# Minibinder variants against rRNA small subunit methyltransferase H

The target is rRNA small subunit methyltransferase H from Gammaproteobacteria.

Target sequence: MMENYKHTTVLLDEAVNGLNIRPDGIYIDGTFGRGGHSRLILSRLGAEGRLLAIDRDPQAIAVAQTIDDPRFSIVHGPFSQLAEYVGERNLTGKIDGILLESRRLFPAA

Starting binder: DEEELEIIERILIYAKKLLRFFAEELGVRGNIVFPFHPIDPSGEERTLYVYESKGKTHLKLSDPKMVKELKERYGDEYEITQLPPQ

A model of the two together, with the target as the first chain:
């Protein structure tokens, strides 16, 4: 598990580069996992930037609670309710980027 | 490689649904990035980035043969480029 996290660090840079982060922007990490993407996003945000993360896995929430950063918050819930989470926070129309990682097994046809 | 192409085509269908959802429901005003890490039956993990920027869908992948094939099939629809080597 930890070795897979280390191997994906270079790929994290490429994915986060694709967000084209502005220091004062508001971003969503739709799949918090163990926080690799979220921590990299935070490293590129300035004091006015914000990151909202989402995960349904309670182990991910436990990891997220170790991030002591006022720019960061996490929602424990299903991704399917993302529009509600965004609306509750008055962020509809204000999101500057979304990252959603998919680790799906695709069999050969 | 026809098996890899089919996997990528399935990913594109899924990604288009998400892009429509984000545009219609959230009004996202910047880039939307989908790193996909499909694992084929041999257990080999591959990476495909699908992202939306400036109203254009971009595909990035490392296999230059697949980049060429996707450009031939979908180059009018997608902006297709090779991921840099790591």
């Amino acid at each position: 598990m930890m070795e897979n996290y280390k191997h994906t660090t270079v790929l994290l840079d490429e994915a986060v580069n694709g967000l084209n982060i502005r220091p004062d922007g508001i971003y969503i990490d739709g799949t918090f996992g163990r926080g690799g993407h979220s921590r990299l996003i935070l490293s590129r945000l300035g004091a006015e930037g914000r990151l909202l993360a989402i995960d349904r896995d309670p182990q991910a929430i436990a990891v997220a609670q170790t991030i002591d950063d006022p720019r960061f918050s996490i929602v424990h819930g299903p991704f399917s309710q993302l529009a509600e989470y965004v609306g509750e926070r008055n962020l509809t129309g204000k999101i500057d980027g979304i990252l959603l990682e998919s680790r799906r097994l695709f069999p050969a046809a | 490689d026809e098996e890899e192409l089919e996997i990528i085509e399935r990913i594109l269908i899924y990604a288009k649904k998400l892009l429509r959802f984000f545009a219609e429901e959230l009004g996202v005003r910047g880039n939307i990035v989908f790193p996909f890490h499909p694992i084929d039956p041999s257990g080999e993990e591959r990476t495909l980035y699908v992202y939306e920027s400036k109203g254009k869908t971009h595909l990035k992948l490392s296999d230059p043969k697949m980049v060429k094939e996707l450009k031939e099939r979908y180059g009018d629809e997608y902006e297709i480029t090779q991921l840099p080597p790591q």

All structures and changes in binding described here are predictions, not measurements.

## The binder's first strand

The first trial is Phe34Leu, and the predicted verdict is a much improved binder. Position 34 lies in the binder's first strand, which pairs with a target strand through backbone hydrogen bonds. Both side chains rest against target Leu100, so the contacts alone do not explain the gain, though the smaller leucine may fit the space more easily. Leu34 is carried forward.

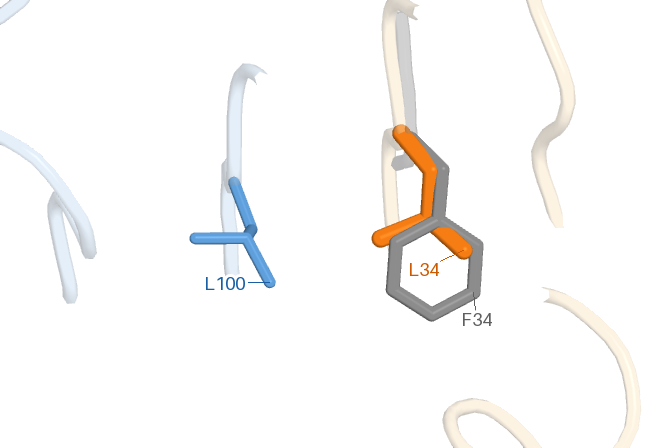
Phe34Leu beside target Leu100, with the old side chain in gray, the new one in orange and the target's residues in blue. Dashes in these pictures mark polar contacts in a single prediction; the text counts only contacts that most of the models share.

Here is what Glu6Lys/Phe36Arg does: it sharply lowers predicted affinity. Beforehand, Glu6 in the binder's first helix only grazes target Ala108, while Phe36 in the strand lies against target Ser102 and Phe106. The variant cannot be placed reliably on the target, so its contacts are unknown. Replacing a packed aromatic ring with a charge is a plausible cause, but neither mutation is tested alone. Both are dropped.

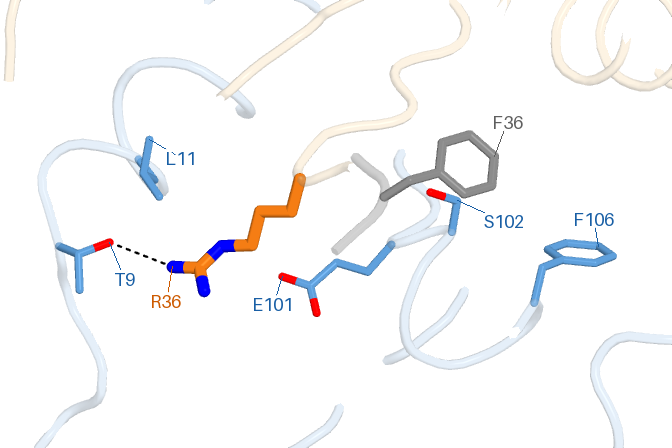
Phe36Arg with target Thr9, Leu11, Glu101, Ser102 and Phe106.

Val33Ala against the best design so far: about equivalent in predicted binding. Valine touches target Ala15, Gly18, Leu19 and Leu99, whereas alanine reaches only Leu19. The backbone hydrogen bonds to target Ile98 and Leu100 survive, which may be why the lost packing matters little. Val33 stays.

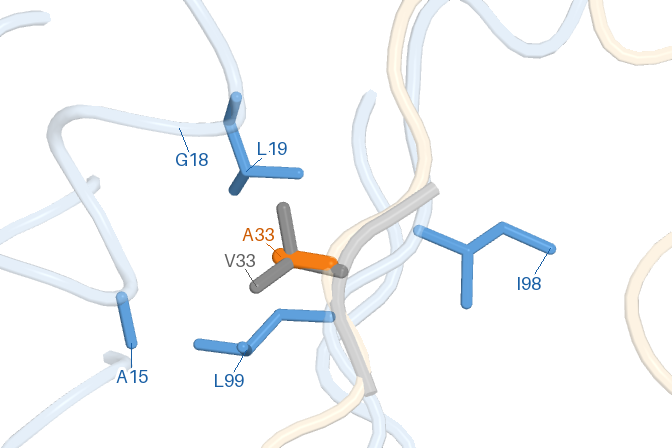
Val33Ala among target Ala15, Gly18, Leu19, Ile98 and Leu99.

## The first strand and the target's C-terminal segment

Modelling Ile39Trp suggests essentially unchanged binding. Isoleucine sits against Leu105 in the target's terminal loop, and the bulkier tryptophan only brushes it. Binder Pro38 and Pro41 gain contacts with target Phe106 and Arg103 respectively, while binder Phe22 loses target Leu82. These shifts may cancel out, and the mutation is not kept.

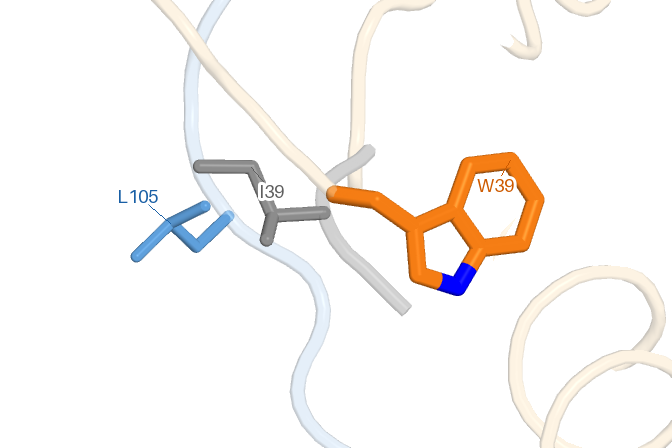
Ile39Trp beside target Leu105.

The Ile39Val variant and the best design so far are expected to bind about equally. The shorter valine has no lasting contact with the target, and binder His37 loses its backbone hydrogen bond to target Ser102. Packing against target Leu105 from position 39 therefore seems to contribute little. Ile39 stays.

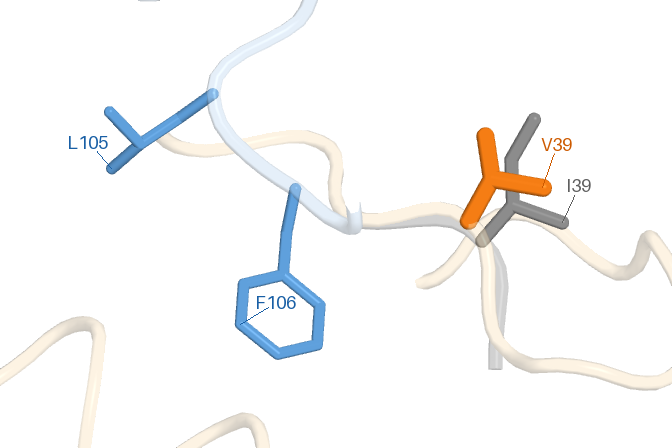
Ile39Val with target Leu105 and Phe106.

For Pro35Ile/Pro38Tyr, the predicted verdict is an improved binder. Ile35 keeps proline's contacts with target Leu99, Glu101 and Ser102 and adds a backbone hydrogen bond to Leu100. Tyr38 settles against target Phe106, which Pro38 only skimmed. Binder His37 switches its backbone bond from target Ser102 to Phe106, and binder Ile39 and Gly30 gain backbone bonds to target Phe106 and Asp96 respectively.

Proline has no amide hydrogen to donate and restricts the backbone, so replacing it plausibly lets the strand pair more fully. The gain cannot be assigned to either mutation alone, and both are carried forward.

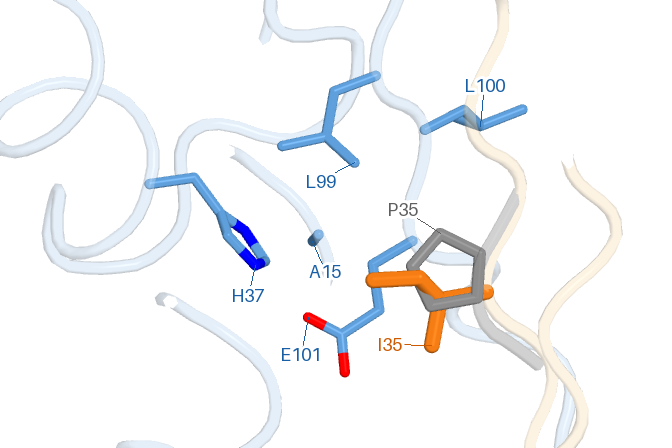
Pro35Ile with the target's Ala15, His37, Leu99, Leu100 and Glu101.

## The strand residues facing target Leu19 and Leu100

Val33Met/Leu34Trp greatly lowers predicted affinity. Met33 keeps valine's partners, and Trp34 still meets target Leu100. Farther along, however, binder His37 and Ile39 lose their backbone bonds to target Phe106, with His37 returning to Ser102, and binder Ile11 also loses Phe106. The added bulk may shift the binder enough to disturb its pairing with the target's loop. The mutations are dropped.

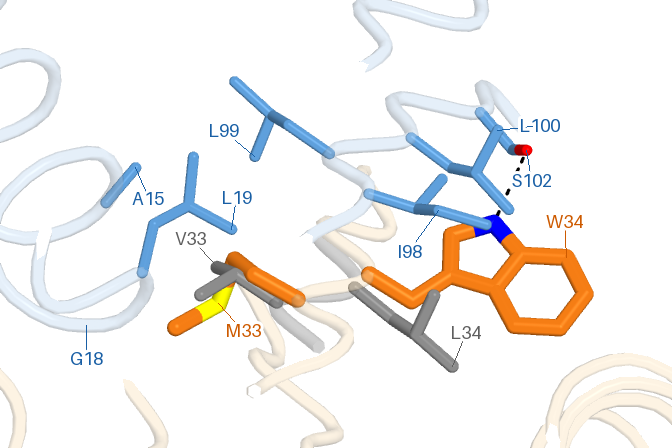
Val33Met/Leu34Trp with target Ala15, Gly18, Leu19, Ile98, Leu99, Leu100 and Ser102.

Val33Met alone versus the best design so far: roughly equivalent in computed binding. The flexible methionine keeps valine's packing partners and backbone bonds, and the pairing with target Phe106 holds. This points to Trp34 as the cause of the previous loss, at least alongside Met33, and agrees with leucine outperforming phenylalanine at position 34. Val33 is retained.

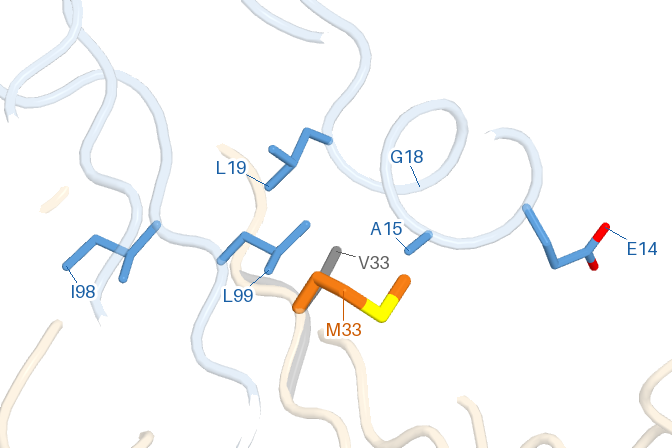
Val33Met among target Glu14, Ala15, Gly18, Leu19, Ile98 and Leu99.

## The connecting loop and the strand it leads into

Modelling Gly27Thr suggests little change in binding. In the loop after the binder's first helix, glycine lightly touches target Gly93 and Ile95, and threonine just reaches Gly93. The added side chain appears to find no useful partner, so Gly27 stays.

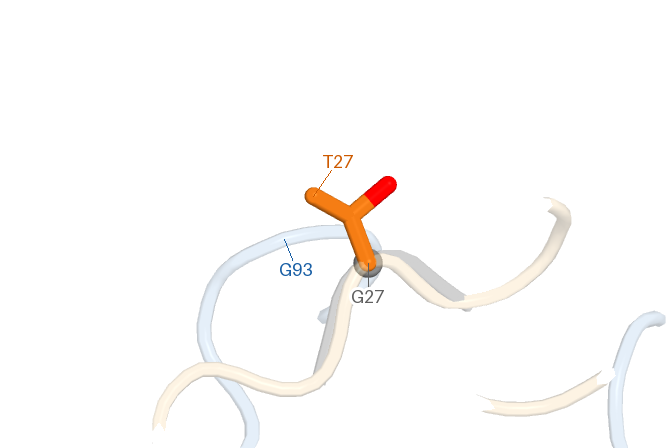
Gly27Thr near target Gly93.

Set against the best design so far, Ile35Leu/Ile39Leu is predicted to bind about the same. Leu35 loses target Leu99 but keeps Glu101 and the backbone bonds to Leu100 and Ser102. Leu39 makes only glancing contact with target Leu105 and Phe106, losing its backbone bond to the latter. The exact branching of these side chains seems unimportant, and both isoleucines stay.

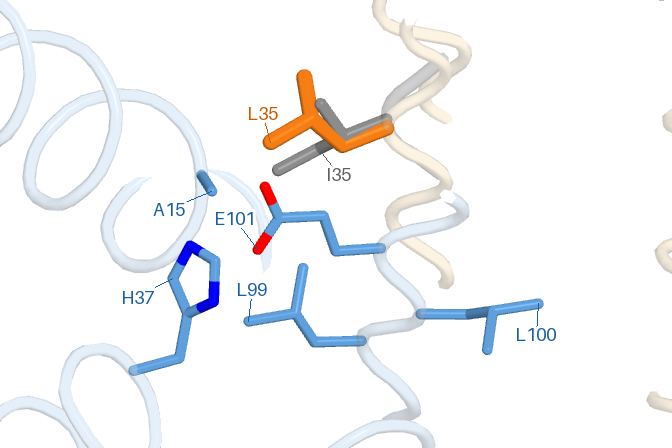
Ile35Leu with the target's Ala15, His37, Leu99, Leu100 and Glu101.

## The binder's sheet and the target's N-terminal region

For Tyr51Ile, in the binder's second strand, the computed verdict is an improved binder. Both residues lie against Gly18 in a target helix. Binder Lys60 gains packing with target Glu14 as binder Leu83 loses it, and the backbone bond from binder Gly30 to target Asp96 disappears. These changes do not clearly explain the gain, although β-branched isoleucine generally suits a strand and may fit better against the helix. Ile51 is carried forward.

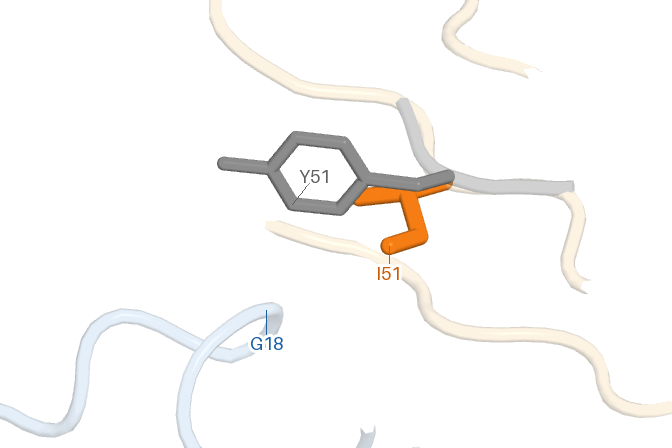
Tyr51Ile beside target Gly18.

His37Tyr leaves predicted affinity about where it was. In the binder's first strand, either ring rests against target Glu101 and hydrogen bonds to it, while the backbone pairs with target Phe106. Tyrosine also reaches target Met2, to no evident benefit. The two polar aromatics appear to do the same job, and binder His37 stays.

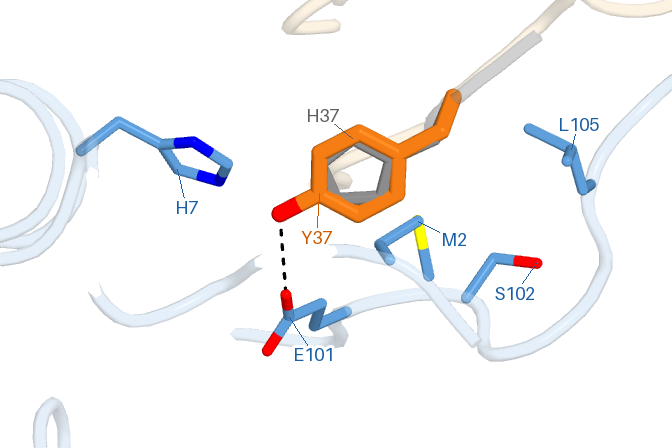
His37Tyr with target Met2, His7, Glu101, Ser102 and Leu105.

## The binder's first helix

Ile7Trp compared with the best design so far: much the same predicted binding. Isoleucine contacts target Ala108, and tryptophan contacts the neighbouring Pro107 instead. This looks like an even trade of nonpolar contacts, and Ile7 stays.

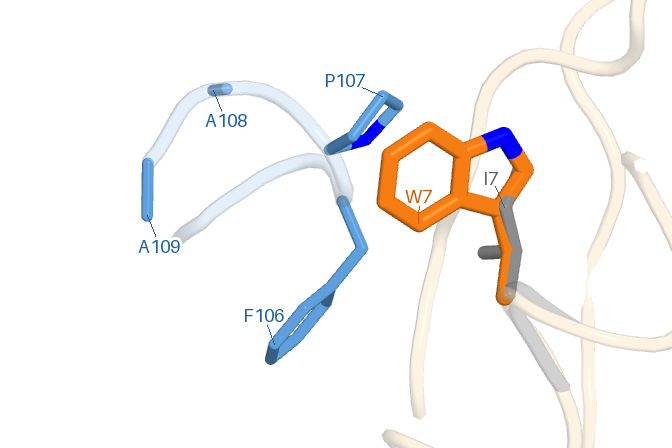
Ile7Trp with target Phe106, Pro107, Ala108 and Ala109.

The prediction for Glu25Gly suggests largely unchanged binding. Both residues make only marginal contact with target Thr92, so removing the acidic side chain probably takes little from the interface. The mutation is not kept.

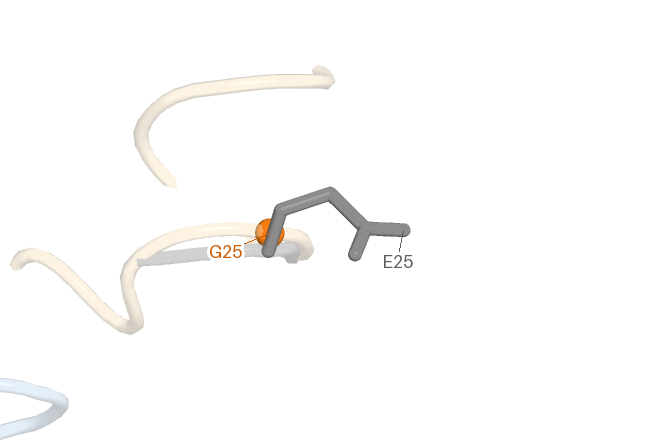
Glu25Gly, with no target residue near enough to be drawn.

The Arg10Met/Phe21Tyr variant and the best design so far are expected to bind similarly. Arg10 only brushes target Pro107 and Ala109, and Met10 has no consistent partner. At position 21, phenylalanine's packing against target Ala83 gives way to a hydrogen bond from tyrosine to that residue's backbone. The bond may only repay the lost packing and the cost of taking a hydroxyl out of water. Neither mutation is kept.

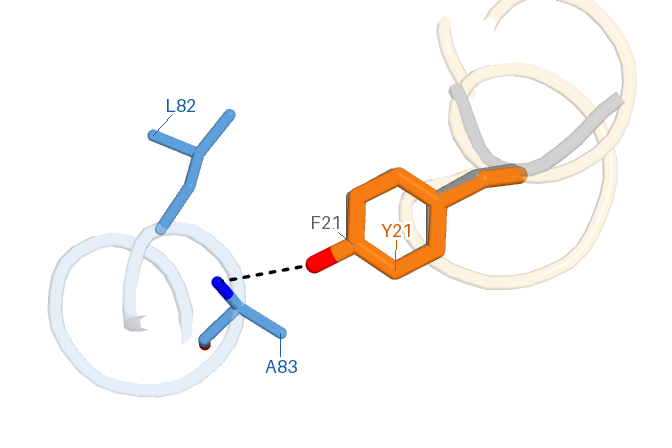
Phe21Tyr beside target Leu82 and Ala83.

## The start of the first strand

For Asn31Ser, the predicted verdict is a roughly equivalent binder. Asparagine hydrogen bonds to the backbone of target Gly18, whereas serine bonds to target Asn20. Both touch target Leu19 and pair with Ile98. Ser31 adds a backbone bond to target Asp96, but binder Arg29 stops packing there. One polar arrangement seems to substitute for another, and Asn31 stays.

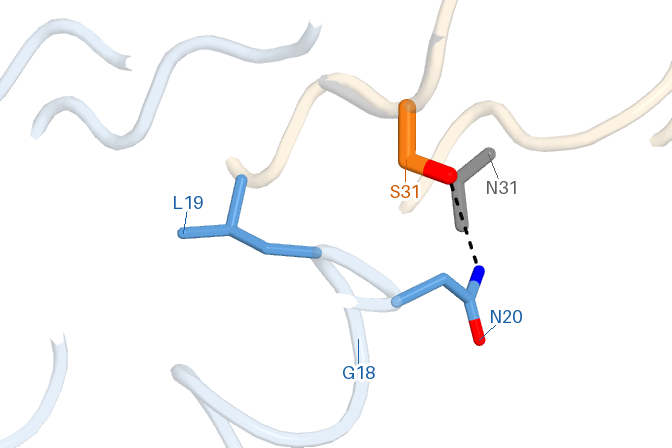
Asn31Ser with target Gly18, Leu19 and Asn20.

## The whole interface

The best design overall carries Phe34Leu/Pro35Ile/Pro38Tyr/Tyr51Ile and is predicted to bind far better than the starting binder.

Final binder: DEEELEIIERILIYAKKLLRFFAEELGVRGNIVLIFHYIDPSGEERTLYVIESKGKTHLKLSDPKMVKELKERYGDEYEITQLPPQ

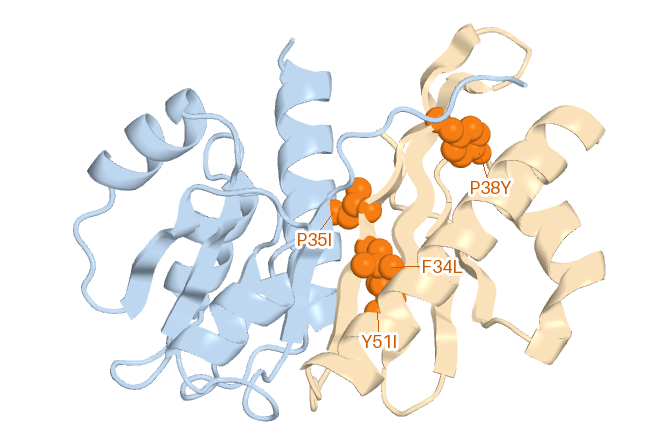
The final complex, with the target in pale blue, the binder in pale orange and side chains that differ from the start as orange spheres.

The predictions favor a binder strand, spanning positions 31 to 39, whose backbone pairs with the target from Ile98 into its terminal loop. They prefer leucine at 34 against target Leu100, isoleucine or leucine at 35 together with tyrosine at 38 against target Phe106, and isoleucine over tyrosine at 51 against target Gly18. Position 31 accepts either small polar residue tried, 33 accepts alanine, valine or methionine, 37 accepts histidine or tyrosine beside target Glu101, and 39 tolerates several hydrophobic side chains.

Around this strand, binder Phe22, Leu26 and Val28 cover a hydrophobic patch that includes target Phe79, Leu82, Ile95 and Ile98. Binder Arg29 and Lys60 form salt bridges with target Asp96 and Glu14 respectively. None of these five positions is varied, so their value is inferred from the modelled structure alone.

The predictions argue against large aromatics at 34, the pair of prolines at 35 and 38, and the combination of lysine at 6 with arginine at 36.